# Mutational analysis of a nanobody against an allophanate hydrolase domain

The target was an allophanate hydrolase C-terminal domain-containing protein from Actinomycetota.

Target sequence: MTRIFFNGQAMVGGPFHASVADALIGPVTTAPGYRFFSIRDVCPGLLPDPSVSTAIEGELYDITLDHLRDVILPGEPAELELGVIKLADGTACLSMLLARGELDRGVHQEITTYGGWRPYLATLGRTA

Starting nanobody: EVQLVESGGGLVQAGGSLRLSCVASGIPSLSPLMAWYRQPPGNERDWVATIIRKYAFYADSVKGRFTVSRDNAKNTLYLQMNSLEPEDTATYYCWDNKRFIWGQGTLVTVSS

Predicted complex (target, then binder):
């Protein structure tokens, strides 16, 4: 078993939650030092940045590496890559991150000030 | 140009069955994650089922009645819908998650 942070489509109420629902631990927040981006308003991307003090809301899950390999990673878009983050309690876990080079493309809307995917979607009149 | 085209919708009596198809063109293979959504008349688009490679996941409202499957040789995603209810009436859409594209939809009407 290993811990993973989800902050988008896999969260409770999201379209891909069923693939991880049995593994849910609960709501959590990242440590300070993360920026957050919208990818075509379909999914978000998390980016570590030690120059900021912002933290991003999400959910913590306890999964097997087999499930990560066979279910989670194949379903992820090309704009995201697997990495390691720090949670507000100081512990580390896996997370999908905005892939290297995606920030330089300049095509993703920064949504850091909303603090999470659900608050951002609310500004669009969406629940998922 | 990548396109998704749904078919197989129609009018069916409650308790009946339909099989929807979604054919992808302009690509050599379906994305690993494909999904079915539906939009009931006058309502928002709702998630129905997801298939990630061979693993299938379902909304509670359709679990046990609907089956998602894929035929990669035909670039086709299927939704087998059994024990249909009037509440299943909707336009059904397929979704390619890697390419972020929708099909144009196929209408399913379930009469009581």
């Amino acid at each position: 078993m290993t811990r993973i942070f989800f902050n988008g489509q896999a969260m409770v109420g999201g379209p891909f939650h069923a693939s991880v629902a049995d593994a849910l631990i609960g709501p959590v927040t990242t440590a300070p030092g993360y920026r957050f981006f919208s990818i075509r308003d379909v999914c978000p991307g998390l980016l570590p940045d030690p120059s900021v003090s912002t933290a991003i809301e999400g959910e913590l899950y306890d999964i097997t590496l087999d499930h990560l390999r066979d279910v989670i990673l194949p379903g992820e878009p090309a704009e995201l890559e697997l990495g390691v983050i720090k949670l507000a309690d100081g512990t580390a876990c896996l997370s999908m991150l905005l892939a290297r080079g995606e920030l330089d493309r300049g095509v993703h809307q920064e949504i850091t000030t909303y603090g999470g995917w659900r608050p951002y979607l609310a500004t669009l009149g969406r629940t998922a | 140009e990548v396109q998704l085209v749904e078919s197989g919708g129609g009018l069916v009596q409650a308790g009946g069955s339909l099989r929807l198809s979604c054919v992808a063109s302009g690509i050599p293979s379906l994305s690993p994650l494909m999904a079915w959504y539906r939009q009931p008349p006058g309502n928002e688009r709702d998630w129905v089922a997801t298939i990630i490679r061979k693993y299938a996941f379902y909304a509670d409202s359709v679990k046990g009645r609907f089956t998602v499957s894929r035929d990669n040789a035909k670039n086709t995603l299927y939704l087998q819908m059994n024990s249909l209810e009037p509440e299943d009436t909707a336009t059904y859409y397929c979704w390619d998650n890697k390419r972020f594209i929708w099909g144009q939809g196929t209408l399913v009407t379930v009469s009581s």

The site on the target comprised a loop and helix at G14–S19, a helix and loop spanning H67–E79, and a neighbouring patch around I39 and V42. All structures and all verdicts on binding were computed, not measured. Mutations were in the binder, and numbering is sequential along each chain rather than by an antibody scheme. The baseline was the best design so far, initially the starting nanobody.

## 1. L33E+Y55H

L33 in CDR1 lay against target F16 and G75, and Y55 in CDR2 against target D70 and V71. With L33E+Y55H on the binder, predicted binding fell below the baseline. No reliable pose emerged, and the two mutations' effects could not be separated.

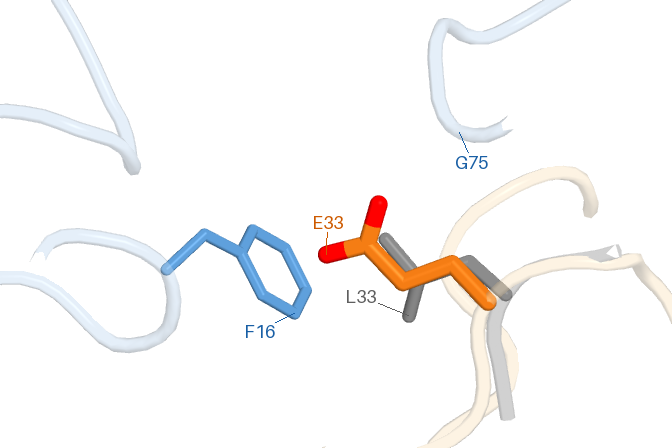
L33E beside target F16 and G75, with the old side chain gray, the new one orange and target residues blue. Dashes in these pictures mark polar contacts in a single prediction; a bond that most other predictions lack is treated as absent in the text.

## 2. L33R

Arginine replaced the leucine touching target F16 and G75. L33R was predicted to be neutral for binding and was not kept. R33 preserved both contacts and added a salt bridge to target E76, whose benefit may have been offset by the cost of stripping water from the charges.

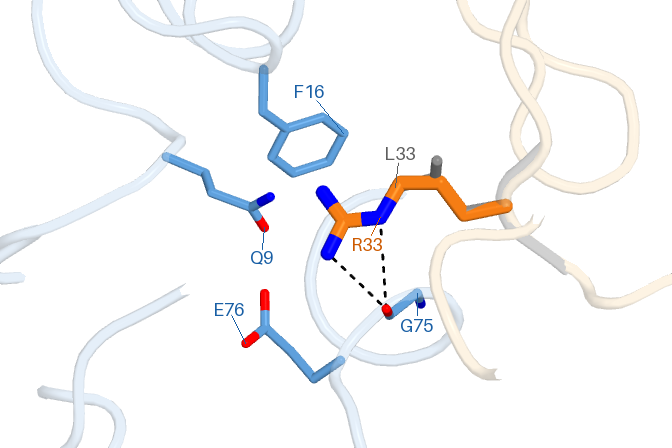
L33R with target Q9, F16, G75 and E76.

## 3. W95F

W95 in CDR3 rested on target V42. The W95F mutant was modelled as binding about equally well, and the baseline stood. The smaller ring made no consistent target contact, and binder Y37 lost target P15, suggesting that neither contact contributed much.

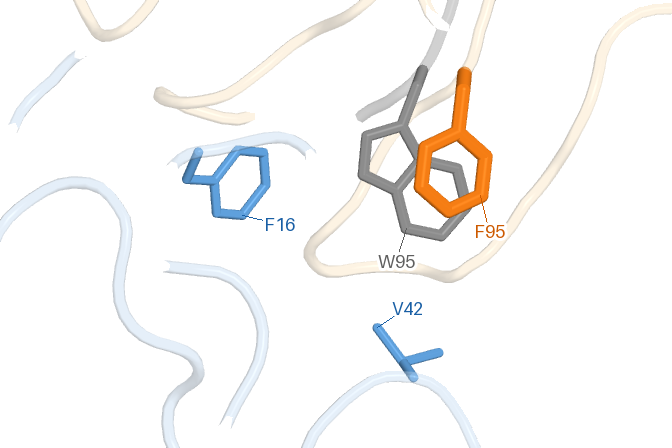
W95F near target F16 and V42.

## 4. P32I+L33Q

In CDR1, P32 touched target P74, while L33 met target F16 and G75. Under P32I+L33Q, predicted binding suffered. The binder could not be placed with confidence; losing either the proline's rigidity or the leucine's nonpolar surface may have been responsible.

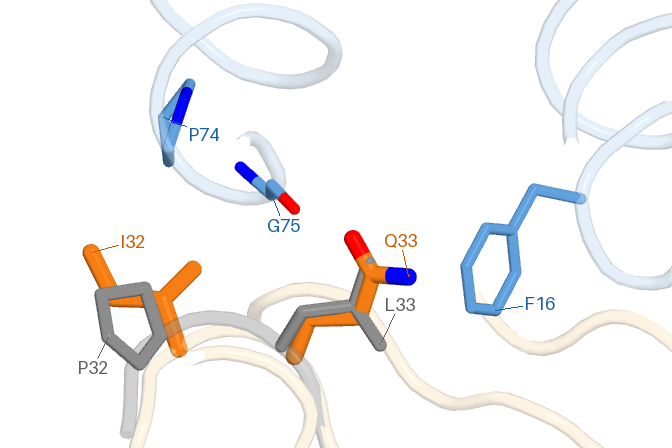
P32I+L33Q with target F16, P74 and G75.

## 5. L33R+N97Q

L33 and CDR3 residue N97 both contacted target F16 and G75, with N97 hydrogen-bonding to the G75 backbone. L33R+N97Q took computed binding down from the baseline and left the pose uncertain. Because L33R alone had been neutral, the longer amide at 97 was the likelier cause.

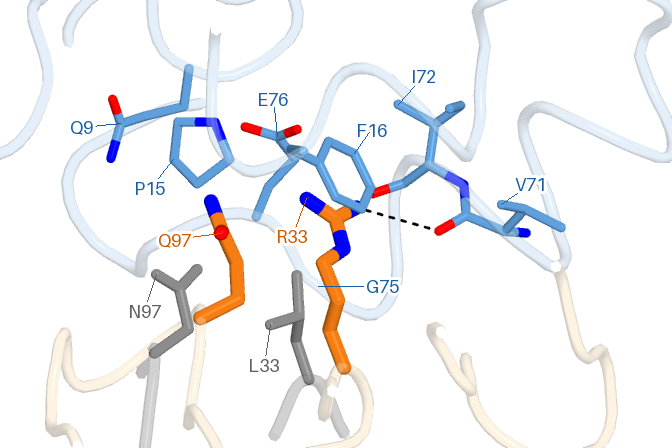
L33R+N97Q among target residues including Q9, F16, G75 and E76.

## 6. N97K

Lysine replaced the asparagine that contacted target F16 and the G75 backbone. N97K was predicted to be detrimental to binding. No dependable complex was obtained, but both this and the preceding mutant suggested that position 97 suited a short polar side chain.

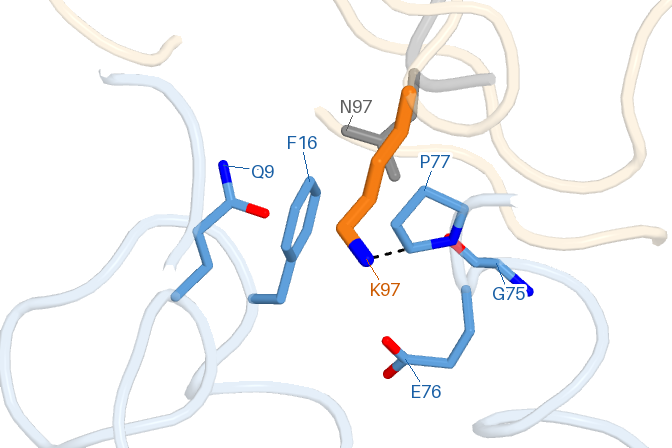
N97K with target Q9, F16 and G75–P77.

## 7. L33E

Glutamate, now on its own, replaced the leucine against target F16 and G75. The L33E mutant was expected to bind worse than the baseline. Its pose was unresolved, but since arginine had been tolerated, repulsion from target E76 was a plausible explanation.

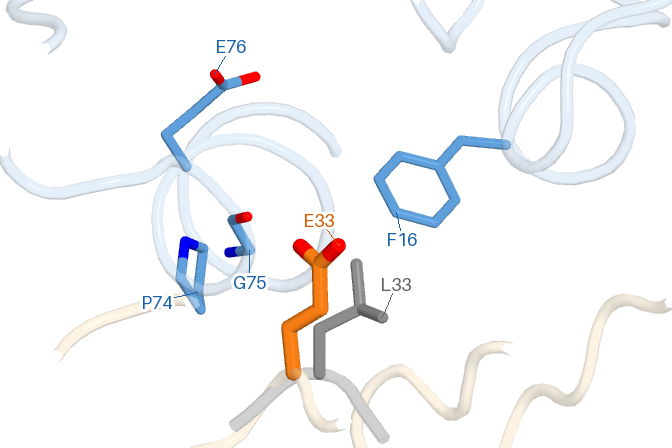
L33E with target F16 and P74–E76.

## 8. F57Q

F57 in CDR2 lay across target A18, S19 and V71. With F57Q, predicted binding improved greatly, and this mutant became the baseline.

Q57 stayed against target A18 and hydrogen-bonded to the backbone of G14, H17 and A18. The pose shifted: binder T50 gained packing and a hydrogen bond to the backbone at target P15, and binder I52 moved from target V71 to F16. Binder Y37 and R53 lost their packing against target P15 and P74, respectively. The amide probably satisfied exposed backbone groups where the loop enters the helix, which a phenyl ring cannot do.

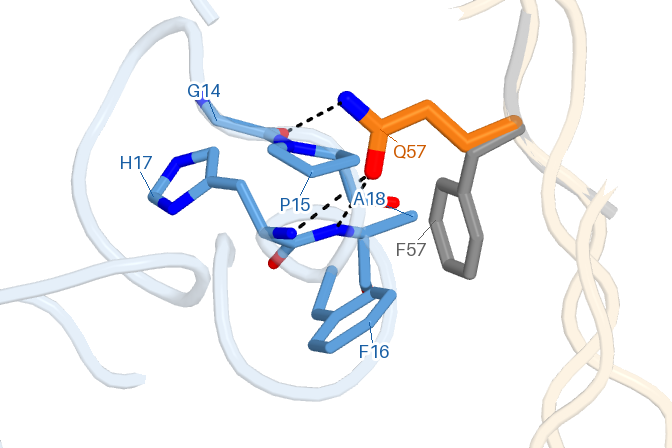
F57Q with target G14–A18, the old binder laid onto the new pose.

## 9. P32Y+L33R

In the new baseline, P32 still touched target P74, and L33 target F16 and G75. With P32Y+L33R on the binder, computed binding rose, and both mutations joined F57Q in the baseline.

Y32 lay against target P74, while R33 retained the leucine's contacts and formed a salt bridge with target E76. Binder I52 regained target V71, and binder Y55 reached target A18. Binder K98 exchanged a hydrogen bond to the target backbone at G75 for one at P74, while binder R53 and N97 lost theirs to D70 and G75. Aromatic packing on proline and charge pairing may both have helped, but neither mutation was tested alone on this baseline.

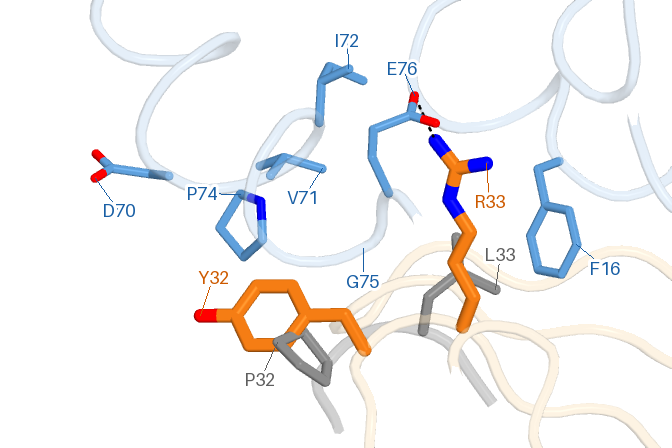
P32Y+L33R among target residues including F16, P74, G75 and E76.

## 10. R33Q

R33 contacted target F16 and G75 and paired with E76. R33Q was predicted to be highly detrimental to binding, and no trustworthy pose was found. Glutamine offers neither arginine's charge nor leucine's hydrophobicity, which probably explained the loss.

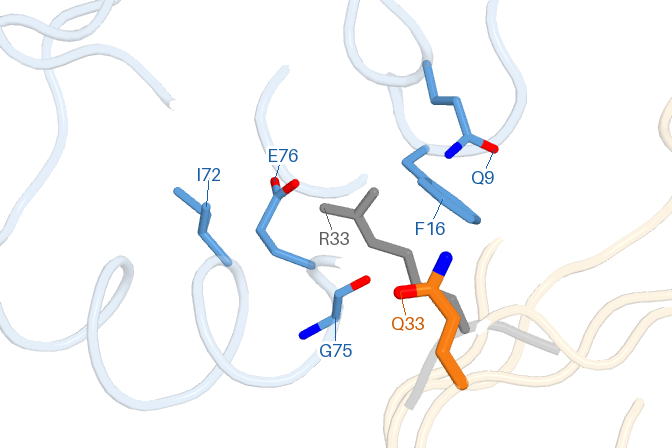
R33Q with target Q9, F16, I72, G75 and E76.

## 11. R53I+N97S

R53 in CDR2 only grazed target D70 and V71, while N97 now hydrogen-bonded to target Q9 and leaned on F16. The R53I+N97S mutant was modelled as binding far worse, with no settled placement. Serine may have been too short to reach target Q9, although removing a positive charge near target D70 could also have mattered.

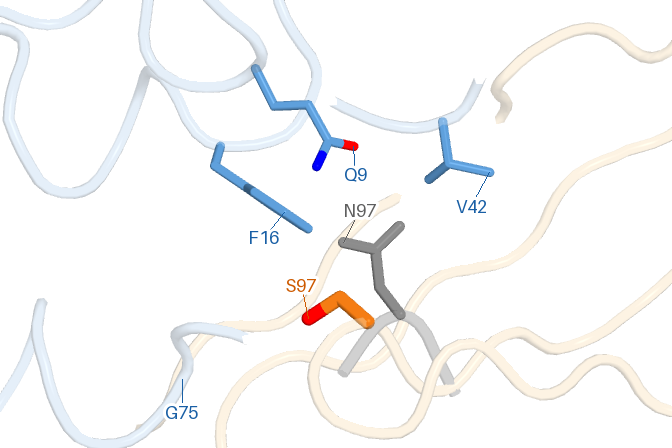
N97S with target Q9, F16, V42 and G75.

## 12. I52L+K98R

I52 in CDR2 touched target F16 and V71; K98 in CDR3 bonded to the target's P74 backbone and lay along G75 and E76. Under I52L+K98R, predicted binding suffered severely.

L52 kept only target F16, and R98 hydrogen-bonded to the target backbone at P74 and E76 without the lysine's packing. Binder Y55 lost target H67 and V71, and binder F100 lost target V42. Although binder R53 and N97 regained hydrogen bonds and W47 reached target A128, the lost packing apparently counted for more. Neither mutation could be singled out.

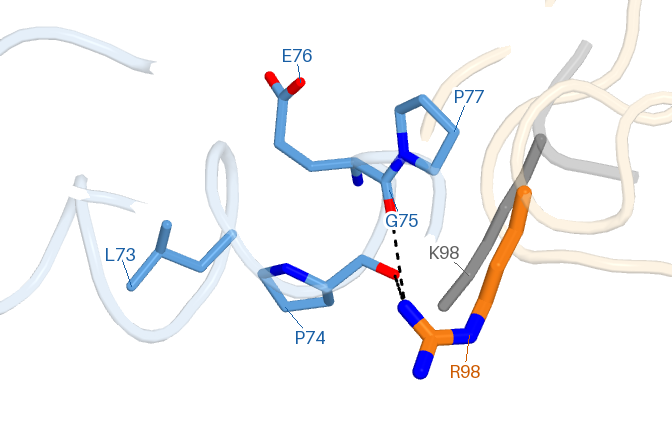
K98R beside target L73–P77.

## 13. R33W+T50Y

R33 engaged target F16, G75 and E76, while T50 in CDR2 sat against target P15 and F16 and bonded to the P15 backbone. R33W+T50Y sent computed binding far below the baseline. No credible pose remained, perhaps because the bulky rings crowded target F16 or removed useful polar interactions.

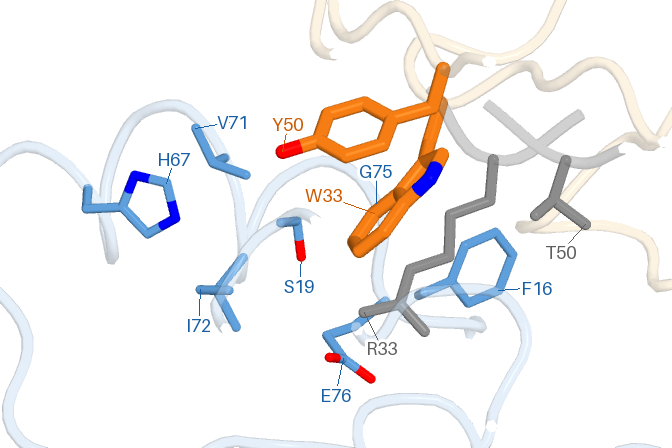
R33W+T50Y among target residues including F16, S19, V71 and E76.

## 14. Y32P+R33G

Y32 covered target P74, and R33 reached target F16, G75 and E76. Y32P+R33G was expected to be strongly detrimental to binding.

P32 still touched target P74, but G33 merely brushed F16 and P74. Binder Y55 lost target A18, and binder K98 lost its hold on target P74 and E76, although binder R53, N97 and K98 formed other hydrogen bonds to the target backbone. Removing the side chain at 33 probably left a gap, but its effect was not separated from the loss of tyrosine.

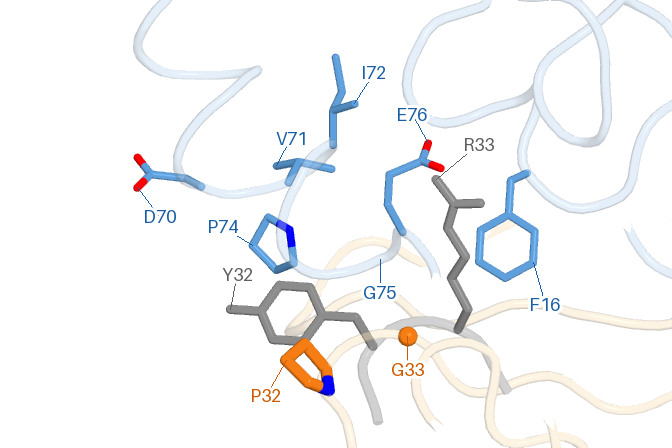
Y32P+R33G among target residues including F16, P74, G75 and E76.

## 15. T50I+I52F

T50 bonded to the target's P15 backbone and touched F16, while I52 met target F16 and V71. The T50I+I52F mutant was predicted to bind much worse and could not be positioned reliably. Loss of the threonine hydroxyl, crowding by the phenyl ring, or both may have been the cause.

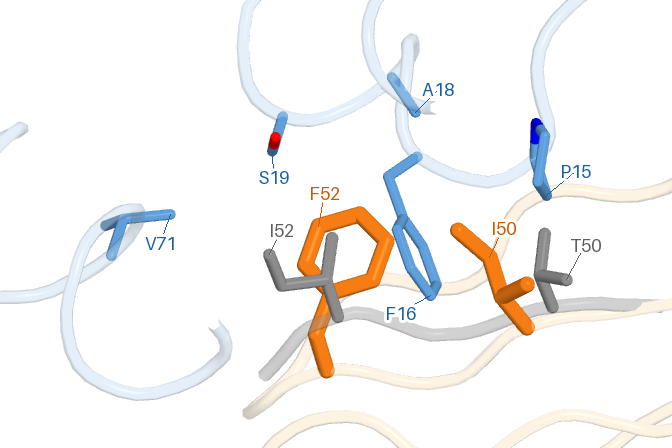
T50I+I52F with target P15, F16, A18, S19 and V71.

## 16. Q57F

Q57 hydrogen-bonded to the target backbone at G14, H17 and A18 and rested against P15 and A18. With Q57F, modelled binding suffered heavily, and the pose became indeterminate. This reversion supported the inference that the amide's hydrogen bonds anchored the shifted pose.

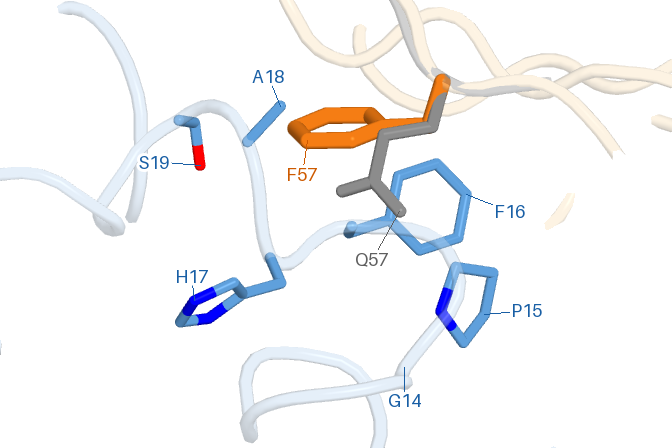
Q57F with target G14–S19, the mutant laid onto the earlier design's pose.

## Final design and the target's preferences

The best design was P32Y+L33R+F57Q, from mutant 9. Its interface was modelled with confidence, and its predicted binding was far better than that of the starting nanobody.

Final sequence: EVQLVESGGGLVQAGGSLRLSCVASGIPSLSYRMAWYRQPPGNERDWVATIIRKYAQYADSVKGRFTVSRDNAKNTLYLQMNSLEPEDTATYYCWDNKRFIWGQGTLVTVSS

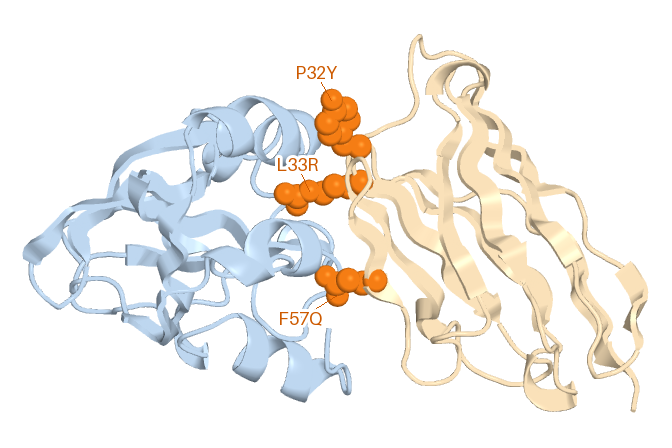
The final complex, with the target pale blue, the binder pale orange and side chains that differ from the start as orange spheres.

The predictions most clearly favored glutamine at binder position 57, facing the target's G14–A18 backbone. They also favored arginine at 33, lying on target F16 and pairing with E76, when combined with tyrosine at 32 against target P74.

With less direct support, they favored a small hydroxyl side chain at 50 for target P15, isoleucine at 52 for target F16 and V71, a short amide at 97 for target Q9, and lysine at 98 along target P74–E76. Binder W47, Y55 and F100 supplied aromatic packing that was never tested in isolation, while position 95 tolerated phenylalanine in the starting design.

The predictions disfavored phenylalanine at 57, glutamate or glutamine at 33, and lysine at 97. Paired mutations further argued against glycine at 33, added bulk around target F16, and trading close packing for extra hydrogen bonds.